# Which side chains suit this site? A nanobody against a DUF2280 domain protein

Target, a DUF2280 domain-containing protein from Sphingomonadaceae (the sequence may be one domain of it): MAELSNDAKLAIVQGLARFSTPAEVVVMVKDEFGIETTVQQVRTYNPDHPKFEAGEKWRTIFQAVRKAYLEDISAIPIASQAFRLNALQKNYD

Starting binder, a nanobody of 115 residues: QVQLQESGGGLVQPGGSLRLSCAASGSFINISESGWYRQPPGKQREWVATITRSGYTFYADSVKGRFAISRDNAKNTVYLQMNDLKPEDTAVYYCNAEINGIESWGQGTQVTVSS

Predicted complex (target, then binder):
């Protein structure tokens, strides 16, 4: 199994923090990084999941991204095209 | 192949400041994600700060508001500005970076905060 790069770990955490499902994250990691992962592996990066193992760095990043995301959707009308695209397709940069 | 070298450590009084540098040397350098870790005396290494490729920054709760990470891509250097230093910040500070797809660590620089 290929070791996840820090860029891939960051993408996983950002996706989960913005409410992508683990299955969507598995697809994104394969598409962007060429790495096969599993839903079980991805869930270890979610601090809200009982199997969280990633540590303080990734918890802190997750929480910061989640907070920023929730603040954005609270401040911006739900009809925002950029918001929907960001939530579904482009927040992995 | 690519080497990281920390500098800027030393002895400082509580409330003082230090700026750590981590310079990457070698051929054609593409730094993606980088950060700082520290190992206090007799304790495990702990995460301090991260800066992403796009420039977003993240900090451990224990340093938030006092430390600032930045990067200068032209110089292939990552910085840690440490302000309002406290005795509990005493540690060996290591920079870490993913460069050309390979994770690299520096040798460490000692920071001692003591009156």
């Amino acid at each position: 199994m290929a070791e996840l790069s820090n860029d891939a770990k960051l993408a996983i955490v950002q996706g989960l923090a913005r409410f992508s499902t683990p299955a969507e994250v598995v697809v994104m990691v394969k598409d962007e990084f060429g790495i096969e992962t599993t839903v079980q592996q991805v869930r270890t990066y979610n601090p809200d999941h009982p199997k969280f193992e990633a540590g303080e760095k990734w918890r802190t990043i997750f929480q910061a991204v989640r907070k920023a995301y929730l603040e954005d959707i609270s401040a911006i009308p739900i009809a925002s095209q950029a918001f929907r695209l960001n939530a579904l397709q482009k927040n992995y940069d | 192949q690519v080497q990281l070298q920390e500098s800027g450590g030393g002895l400082v009084q509580p409330g003082g400041s230090l700026r750590l540098s981590c310079a990457a040397s070698g051929s054609f350098i593409n730094i993606s994600e980088s950060g700082w870790y520290r190992q206090p005396p007799g304790k495990q290494r702990e995460w301090v700060a991260t800066i992403t490729r796009s420039g977003y920054t993240f900090y451990a709760d224990s340093v938030k508001g006092r430390f600032a990470i930045s990067r200068d891509n032209a110089k292939n250097t990552v910085y840690l500005q440490m302000n309002d230093l406290k005795p509990e910040d005493t540690a060996v500070y290591y920079c870490n970076a993913e460069i050309n797809g390979i994770e690299s660590w520096g040798q460490g620089t000692q920071v001692t905060v003591s009156s």

Where does the nanobody sit? The target's site is mostly helical. Asn6, Asp7, Glu56 and Lys57 give it polar and charged character, while Leu10, Ile61, Ala64 and Val65 offer greasy surface. Leu4 and Ser5 lie in a loop beside them.

What holds the starting model together? In CDR1, the binder's Glu33 contacts target Asn6 and forms a salt bridge with Lys57. In CDR2, Thr50 touches Lys57, Thr52 meets Leu10, Arg53 pairs with Asp7, and Phe58 covers Ile61 and Ala64. In CDR3, Glu98 reaches Ser5 and Asn6 but lies near the like-charged Asp7. Framework residues Tyr37 and Trp47 add contacts around Lys57.

Binder numbering simply counts along the chain and is not an antibody scheme. Every structure and every outcome here is computed; nobody's binding measurements inform this text.

## 1. Threonine 52 to alanine

What happens if CDR2 gives up some side chain at position 52? The substitution is p.Thr52Ala, and the threonine rests against target Leu10.

The variant is predicted to diminish binding, so the template stays as it is. No dependable placement emerges for Ala52. Alanine is smaller, and probably covers less of Leu10.

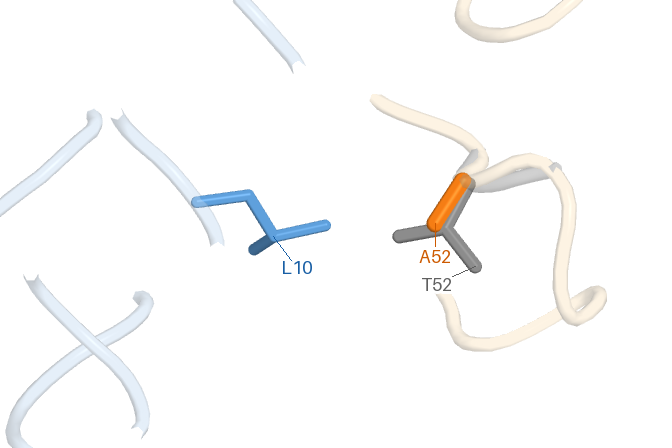
Close-up of p.Thr52Ala laid onto the earlier design's pose, with the old side chain gray, the new one orange and target Leu10 blue. The close-ups each come from a single predicted structure, whose polar contacts are dashed; the discussion ignores those that don't recur across predictions.

## 2. Glutamate 33 to tryptophan

Can a large aromatic ring replace an acid in CDR1? In p.Glu33Trp, the outgoing glutamate hydrogen-bonds to target Asn6 and forms a salt bridge with Lys57.

Predicted affinity is lower, and the glutamate is kept. The model offers no trustworthy contacts for Trp33. A likely reason is charge: neutral tryptophan cannot form a salt bridge with Lys57.

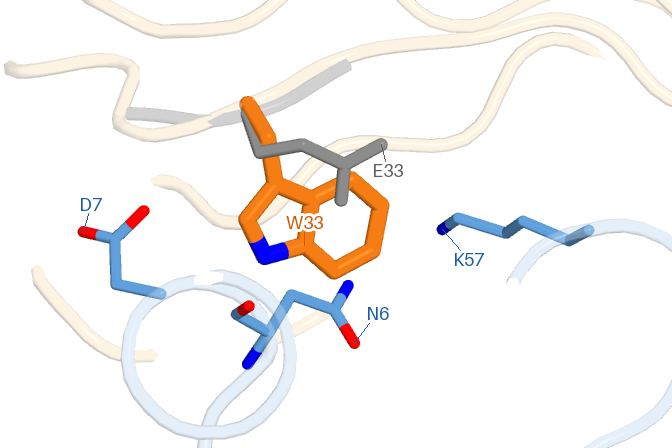
Close-up of p.Glu33Trp laid onto the earlier design's pose, with target Asn6, Asp7 and Lys57.

## 3. Three substitutions across CDR1 and CDR2

How does the template respond to p.Ser32Gly, p.Glu33Asp and p.Phe58Tyr together? Ser32 only grazes target Asp7, Glu33 engages Asn6 and Lys57, and Phe58 covers Ile61 and Ala64.

This variant scores below the template, which carries on without any of the three. Its pose is too uncertain to read new contacts from. The shorter aspartate may reach Lys57 less well, but the substitutions arrive together and the blame cannot be assigned.

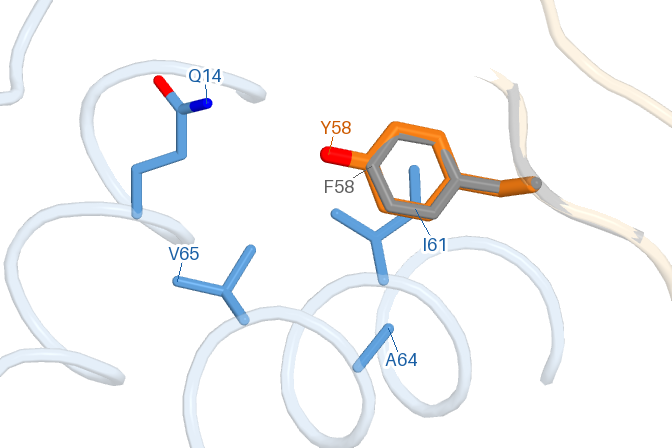
Close-up of p.Phe58Tyr from this variant, laid onto the earlier design's pose, with target Gln14, Ile61, Ala64 and Val65.

## 4. Threonine 52 to serine

Would a side chain that keeps the hydroxyl serve at position 52? The substitution is p.Thr52Ser, again where threonine touches target Leu10.

Binding is predicted to weaken, and threonine remains. Ser52 has no reliably modelled contacts. Serine lacks threonine's methyl group, so, as with alanine, reduced apolar cover over Leu10 is a plausible cause.

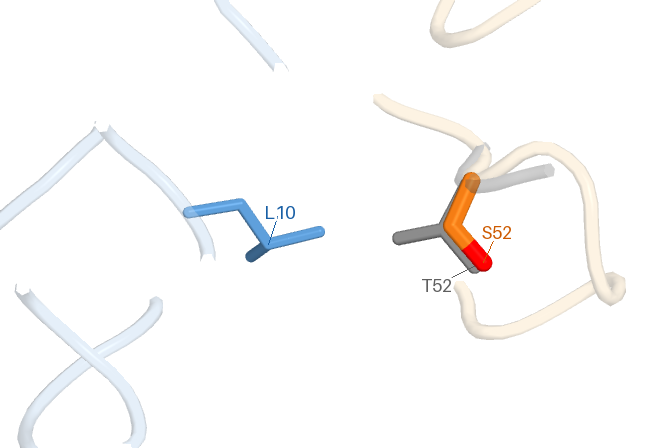
Close-up of p.Thr52Ser laid onto the earlier design's pose, with target Leu10.

## 5. Three substitutions in three loops

What do p.Ser32Thr, p.Phe58Tyr and p.Ile102Val do as a group? Ser32 grazes target Asp7, Phe58 covers Ile61 and Ala64, and Ile102 in CDR3 has no lasting contact with the target.

The variant scores above the template and replaces it, with all three substitutions carried forward. Thr32 now makes fuller contact with Asp7, Tyr58 covers the same two residues as phenylalanine did, and Val102 still has no steady partner. Threonine's extra size may help at Asp7, though no single change can claim the gain.

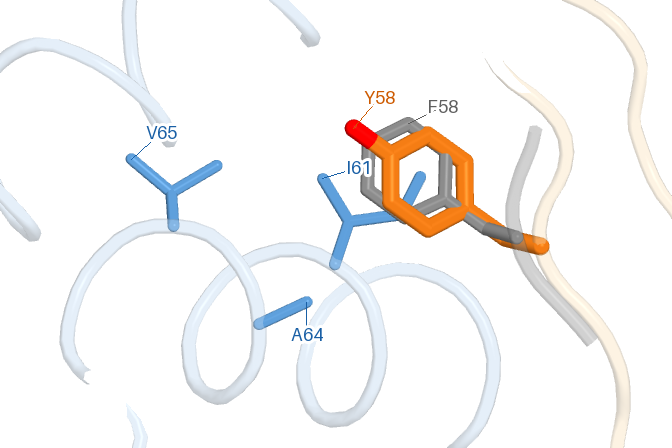
Close-up of p.Phe58Tyr from this variant, with target Ile61, Ala64 and Val65.

## 6. Asparagine 100 to glycine

Does CDR3 need a side chain at position 100? In p.Asn100Gly, the asparagine being removed has no steady contact with the target.

Predicted binding is essentially unchanged, and the template keeps its asparagine. Gly100 also lacks a steady contact. Elsewhere, the side chain of Glu98 gains a hydrogen bond to the backbone of target Asp7, and Glu103 gains one to Asn6. Why these additions bring no predicted benefit is not clear from the contacts.

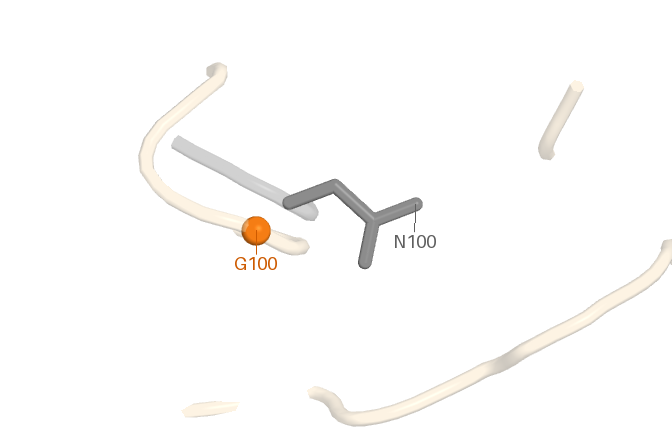
Close-up of p.Asn100Gly, where no target residue is near enough to be drawn.

## 7. Arginine 53 to histidine

Can histidine stand in for arginine in CDR2? The substitution is p.Arg53His, and Arg53 forms a salt bridge with target Asp7.

It is predicted to diminish binding, leaving the arginine in place. The position of His53 is not modelled with confidence. Histidine is largely uncharged at neutral pH, so it probably pairs less strongly with the acidic Asp7.

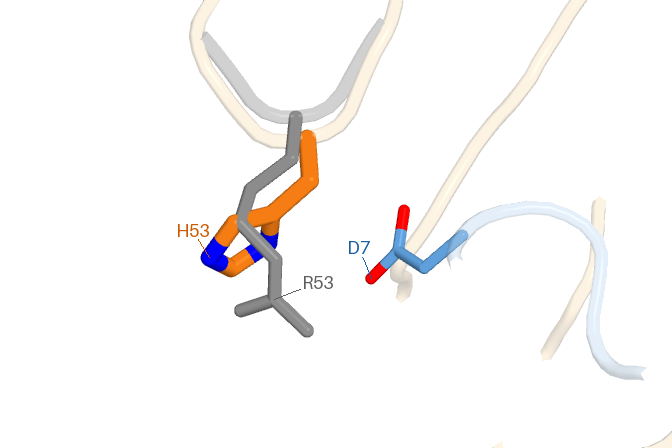
Close-up of p.Arg53His, with target Asp7.

## 8. Tyrosine 58 to aspartate

What if an acid takes the place of the aromatic ring at position 58? In p.Tyr58Asp, the tyrosine lost is the one covering target Ile61 and Ala64.

Predicted affinity is far lower, and the template is unchanged. The model cannot place Asp58 convincingly. A small, charged side chain is likely a poor match for the apolar surface of Ile61 and Ala64.

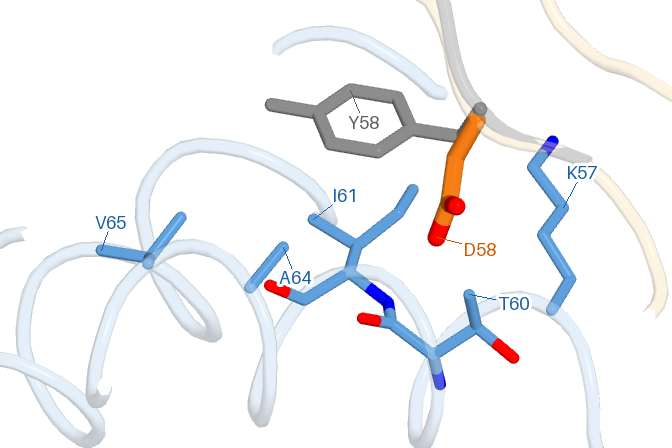
Close-up of p.Tyr58Asp laid onto the earlier design's pose, with target Lys57, Thr60, Ile61, Ala64 and Val65.

## 9. Tyrosine 58 to threonine

Is the problem at position 58 only one of charge? The substitution p.Tyr58Thr tests a small, uncharged residue against the same target pair, Ile61 and Ala64.

Here too the variant scores far below the template, so tyrosine stays. Thr58 has no settled contacts. Since threonine carries no charge, the loss of aromatic bulk probably matters in its own right.

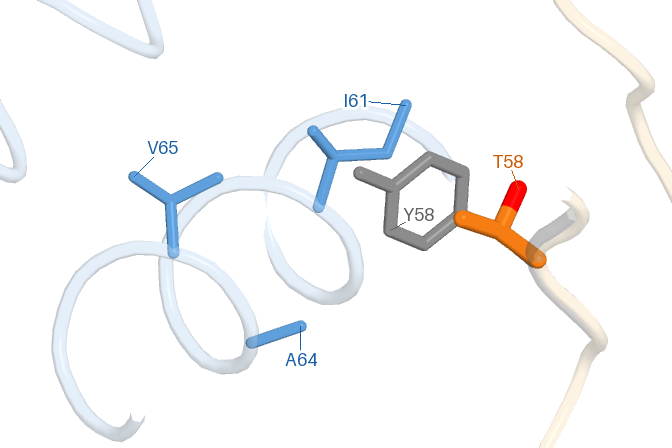
Close-up of p.Tyr58Thr laid onto the earlier design's pose, with target Ile61, Ala64 and Val65.

## 10. Tyrosine 59 to methionine

Does the neighboring tyrosine matter as well? In p.Tyr59Met, the original side chain makes only a marginal contact with target Thr60.

The model predicts weaker binding, and Tyr59 is retained. No confident position is found for Met59. So slight a contact does not explain the loss, and the cause stays open.

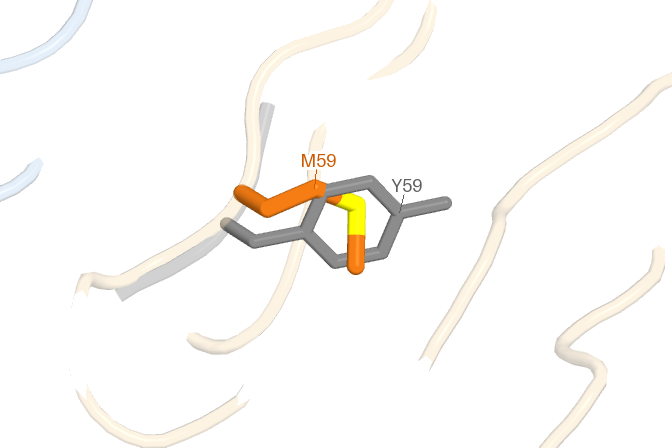
Close-up of p.Tyr59Met, where no target residue is near enough to be drawn.

## 11. Three substitutions among charged residues

What follows when the binder's charges are rearranged by p.Glu33Arg, p.Arg53Lys and p.Glu98Arg? Glu33 pairs with target Lys57, Arg53 pairs with Asp7, and Glu98 contacts Ser5 and Asn6.

The combination is predicted to diminish binding severely, and none of it is kept. No reliable interface is modelled. Arginine at position 33 would put positive charge near the positive Lys57, a probable source of repulsion, though the separate effects cannot be untangled.

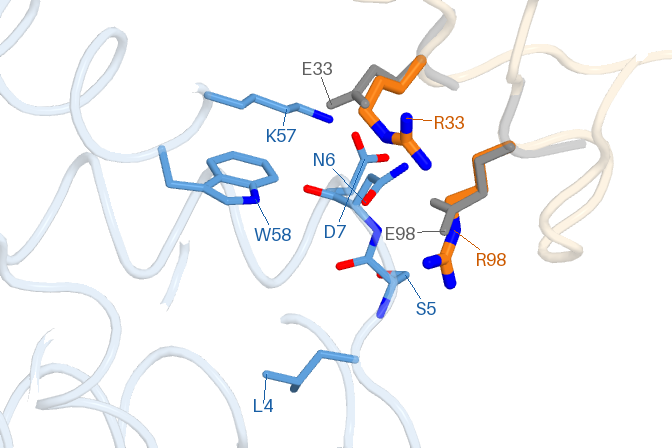
Close-up of p.Glu33Arg and p.Glu98Arg laid onto the earlier design's pose, with target Leu4, Ser5, Asn6, Asp7, Lys57 and Trp58.

## 12. Glutamate 98 to alanine

Is the acid at position 98 worth having? In p.Glu98Ala, the glutamate touches target Ser5 and Asn6, and its side chain hydrogen-bonds to the backbone of Asn6.

The variant is predicted to boost binding and becomes the template. Ala98 itself only brushes Asp7. Around it, Thr32 gains a hydrogen bond to Asp7, Tyr37 gains one to Lys57, and the backbone of Asp61 gains one to Glu56, while Arg53 loses its salt bridge with Asp7. Removing a negative charge from the neighborhood of Asp7 may be part of the reason.

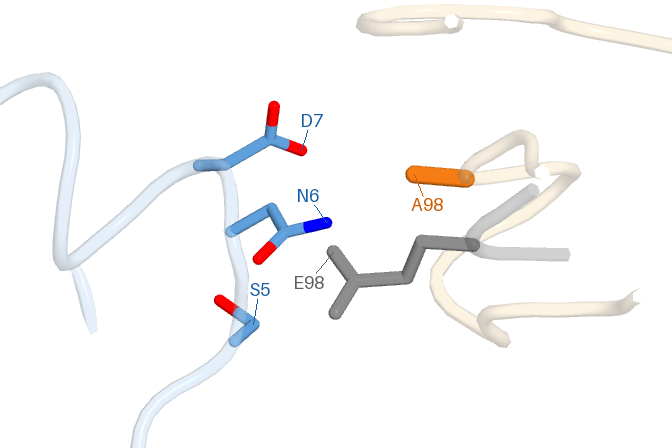
Close-up of p.Glu98Ala, with target Ser5, Asn6 and Asp7.

## 13. Asparagine 100 to glycine, with alanine at 98

Does p.Asn100Gly behave the same way in the new template? Asn100 still has no steady contact with the target, but its neighbor at position 98 is now alanine.

This time predicted affinity is higher, and Gly100 is carried forward. Its backbone hydrogen-bonds to target Asp7. Ala98 also settles against Asp7, Tyr37 gains a hydrogen bond to Asn6, and Glu33 touches Leu10. In exchange, Thr32 and Glu33 lose hydrogen bonds to Asp7 and Asn6, and Thr50 loses its contact with Lys57. Having no side chain, glycine may let the loop come closer.

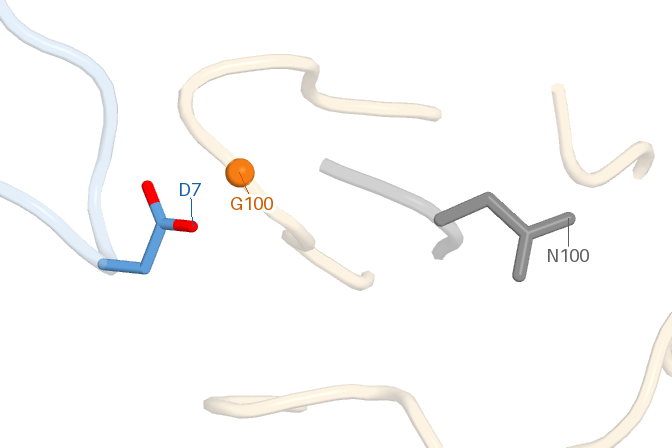
Close-up of p.Asn100Gly, the old binder laid onto the new pose, with target Asp7.

## 14. Threonine 52 to isoleucine

What does a larger, greasier side chain do at position 52? The substitution is p.Thr52Ile, and in this template the threonine only skims target Leu10.

The variant scores above the template and takes its place. Ile52 makes firm contact with Leu10, and Glu33 regains contact with Asn6, although Asn96 gives up a hydrogen bond to Asn6. Apolar bulk against apolar Leu10 is the likely benefit, in keeping with the predicted losses for the smaller alanine and serine.

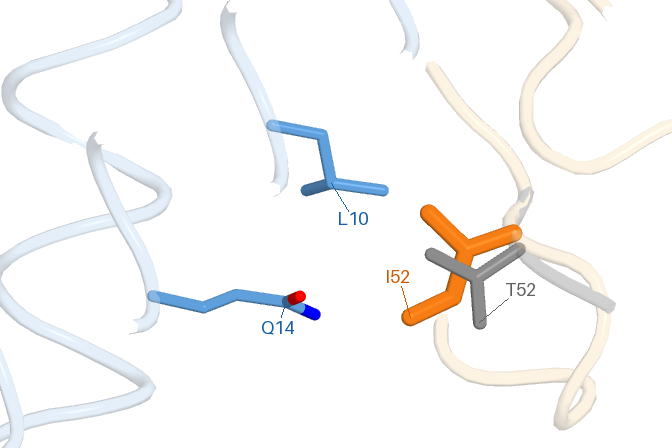
Close-up of p.Thr52Ile, with target Leu10 and Gln14.

## 15. Alanine 98 to isoleucine

Would more apolar bulk help at position 98 too? In p.Ala98Ile, the alanine lies against target Asn6 and Asp7.

Binding is predicted to drop sharply, and alanine stays. Ile98 touches Asn6 but no longer Asp7. Thr32 and Glu33 gain hydrogen bonds to Asp7 and Asn6, yet Glu33 loses its packing against Asn6, and Tyr37 loses its hydrogen bonds to both Asn6 and Lys57. The bulkier side chain probably disturbs a close fit.

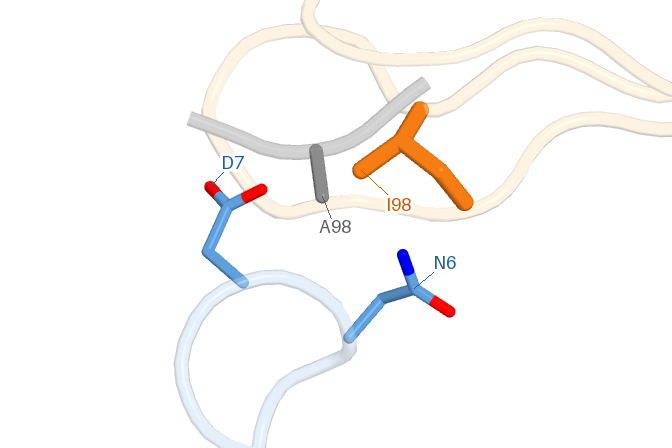
Close-up of p.Ala98Ile, with target Asn6 and Asp7.

## 16. Two aspartates and a serine

How does the template take p.Tyr58Asp, p.Tyr59Asp and p.Gly101Ser at once? Tyr58 covers target Ile61 and Ala64, Tyr59 grazes Thr60, and the backbone of Gly101 hydrogen-bonds to Asp7.

The variant scores far below the template, which remains unchanged. Its contacts cannot be read with confidence. Asp58 alone brought a similarly large predicted loss earlier, so an acid facing apolar surface is a likely contributor. The shares of the other two are unknown.

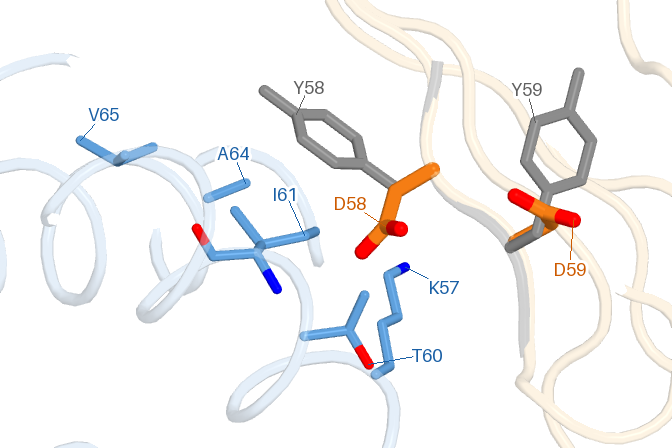
Close-up of p.Tyr58Asp and p.Tyr59Asp laid onto the earlier design's pose, with target Lys57, Thr60, Ile61, Ala64 and Val65.

## 17. Valine 102 to glutamate

Does it matter whether position 102 is greasy or charged? In p.Val102Glu, the valine makes only faint contact with target Ser5 and Asp7.

Predicted affinity holds level, and the template keeps valine. Glu102 has the same faint contacts. A side chain so little involved with the target probably has little influence either way.

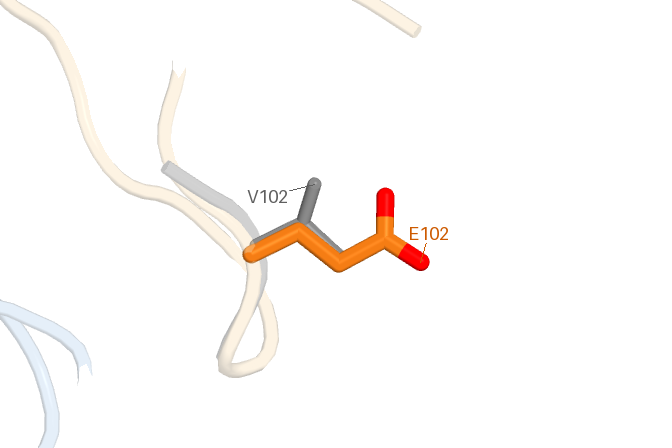
Close-up of p.Val102Glu, where no target residue is near enough to be drawn.

## What does this target want from a binder?

The overall best design is the variant with Ile52, which also carries Thr32, Tyr58, Ala98, Gly100 and Val102. It is predicted to bind far better than the starting nanobody: QVQLQESGGGLVQPGGSLRLSCAASGSFINITESGWYRQPPGKQREWVATIIRSGYTYYADSVKGRFAISRDNAKNTVYLQMNDLKPEDTAVYYCNAAIGGVESWGQGTQVTVSS

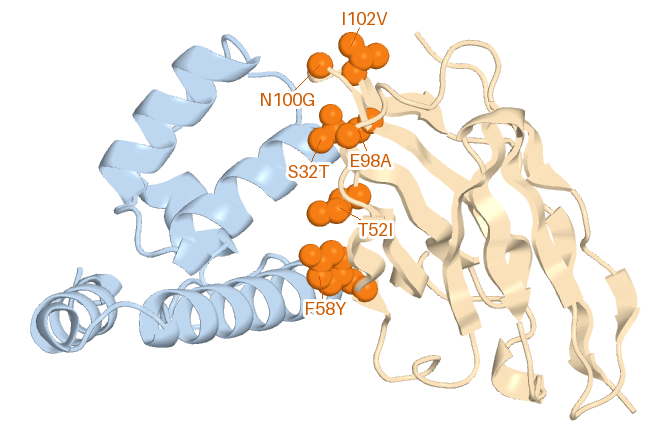
The whole final complex, with the target pale blue, the binder pale orange and the side chains that differ from the start as orange spheres.

Which positions carry the interface? The predictions favor an acid of glutamate's length at position 33, set against target Asn6 and Lys57. Tryptophan alone is predicted to be worse there, and aspartate and arginine appear only in losing combinations. Position 52 favors apolar bulk over Leu10: isoleucine does better than threonine, while alanine and serine do worse. Position 58 favors an aromatic ring over Ile61 and Ala64, though whether tyrosine beats phenylalanine is unresolved.

What does CDR3 need? Position 98 favors a small, uncharged side chain beside Asn6 and Asp7. Glycine at position 100 helps once alanine is at 98, with backbone hydrogen bonds from Gly100 and Gly101 reaching Asp7. Glu103, never varied, contacts Ser5 and Asn6 in the final model, while position 102 seems tolerant.

What remains uncertain? Thr32 touches Asp7, but its benefit was never isolated. Histidine at 53 is predicted to be worse than arginine, yet the arginine's salt bridge disappears in better designs, so its value is unsettled. Tyr59 is best kept, for reasons the contacts do not show. Tyr37 and Trp47 were never varied, but their contacts around Lys57 argue for leaving them alone.

What should be avoided? The predictions count most clearly against an acid or a small residue facing Ile61 and Ala64, bulk at position 98, and loss of the glutamate that meets Lys57.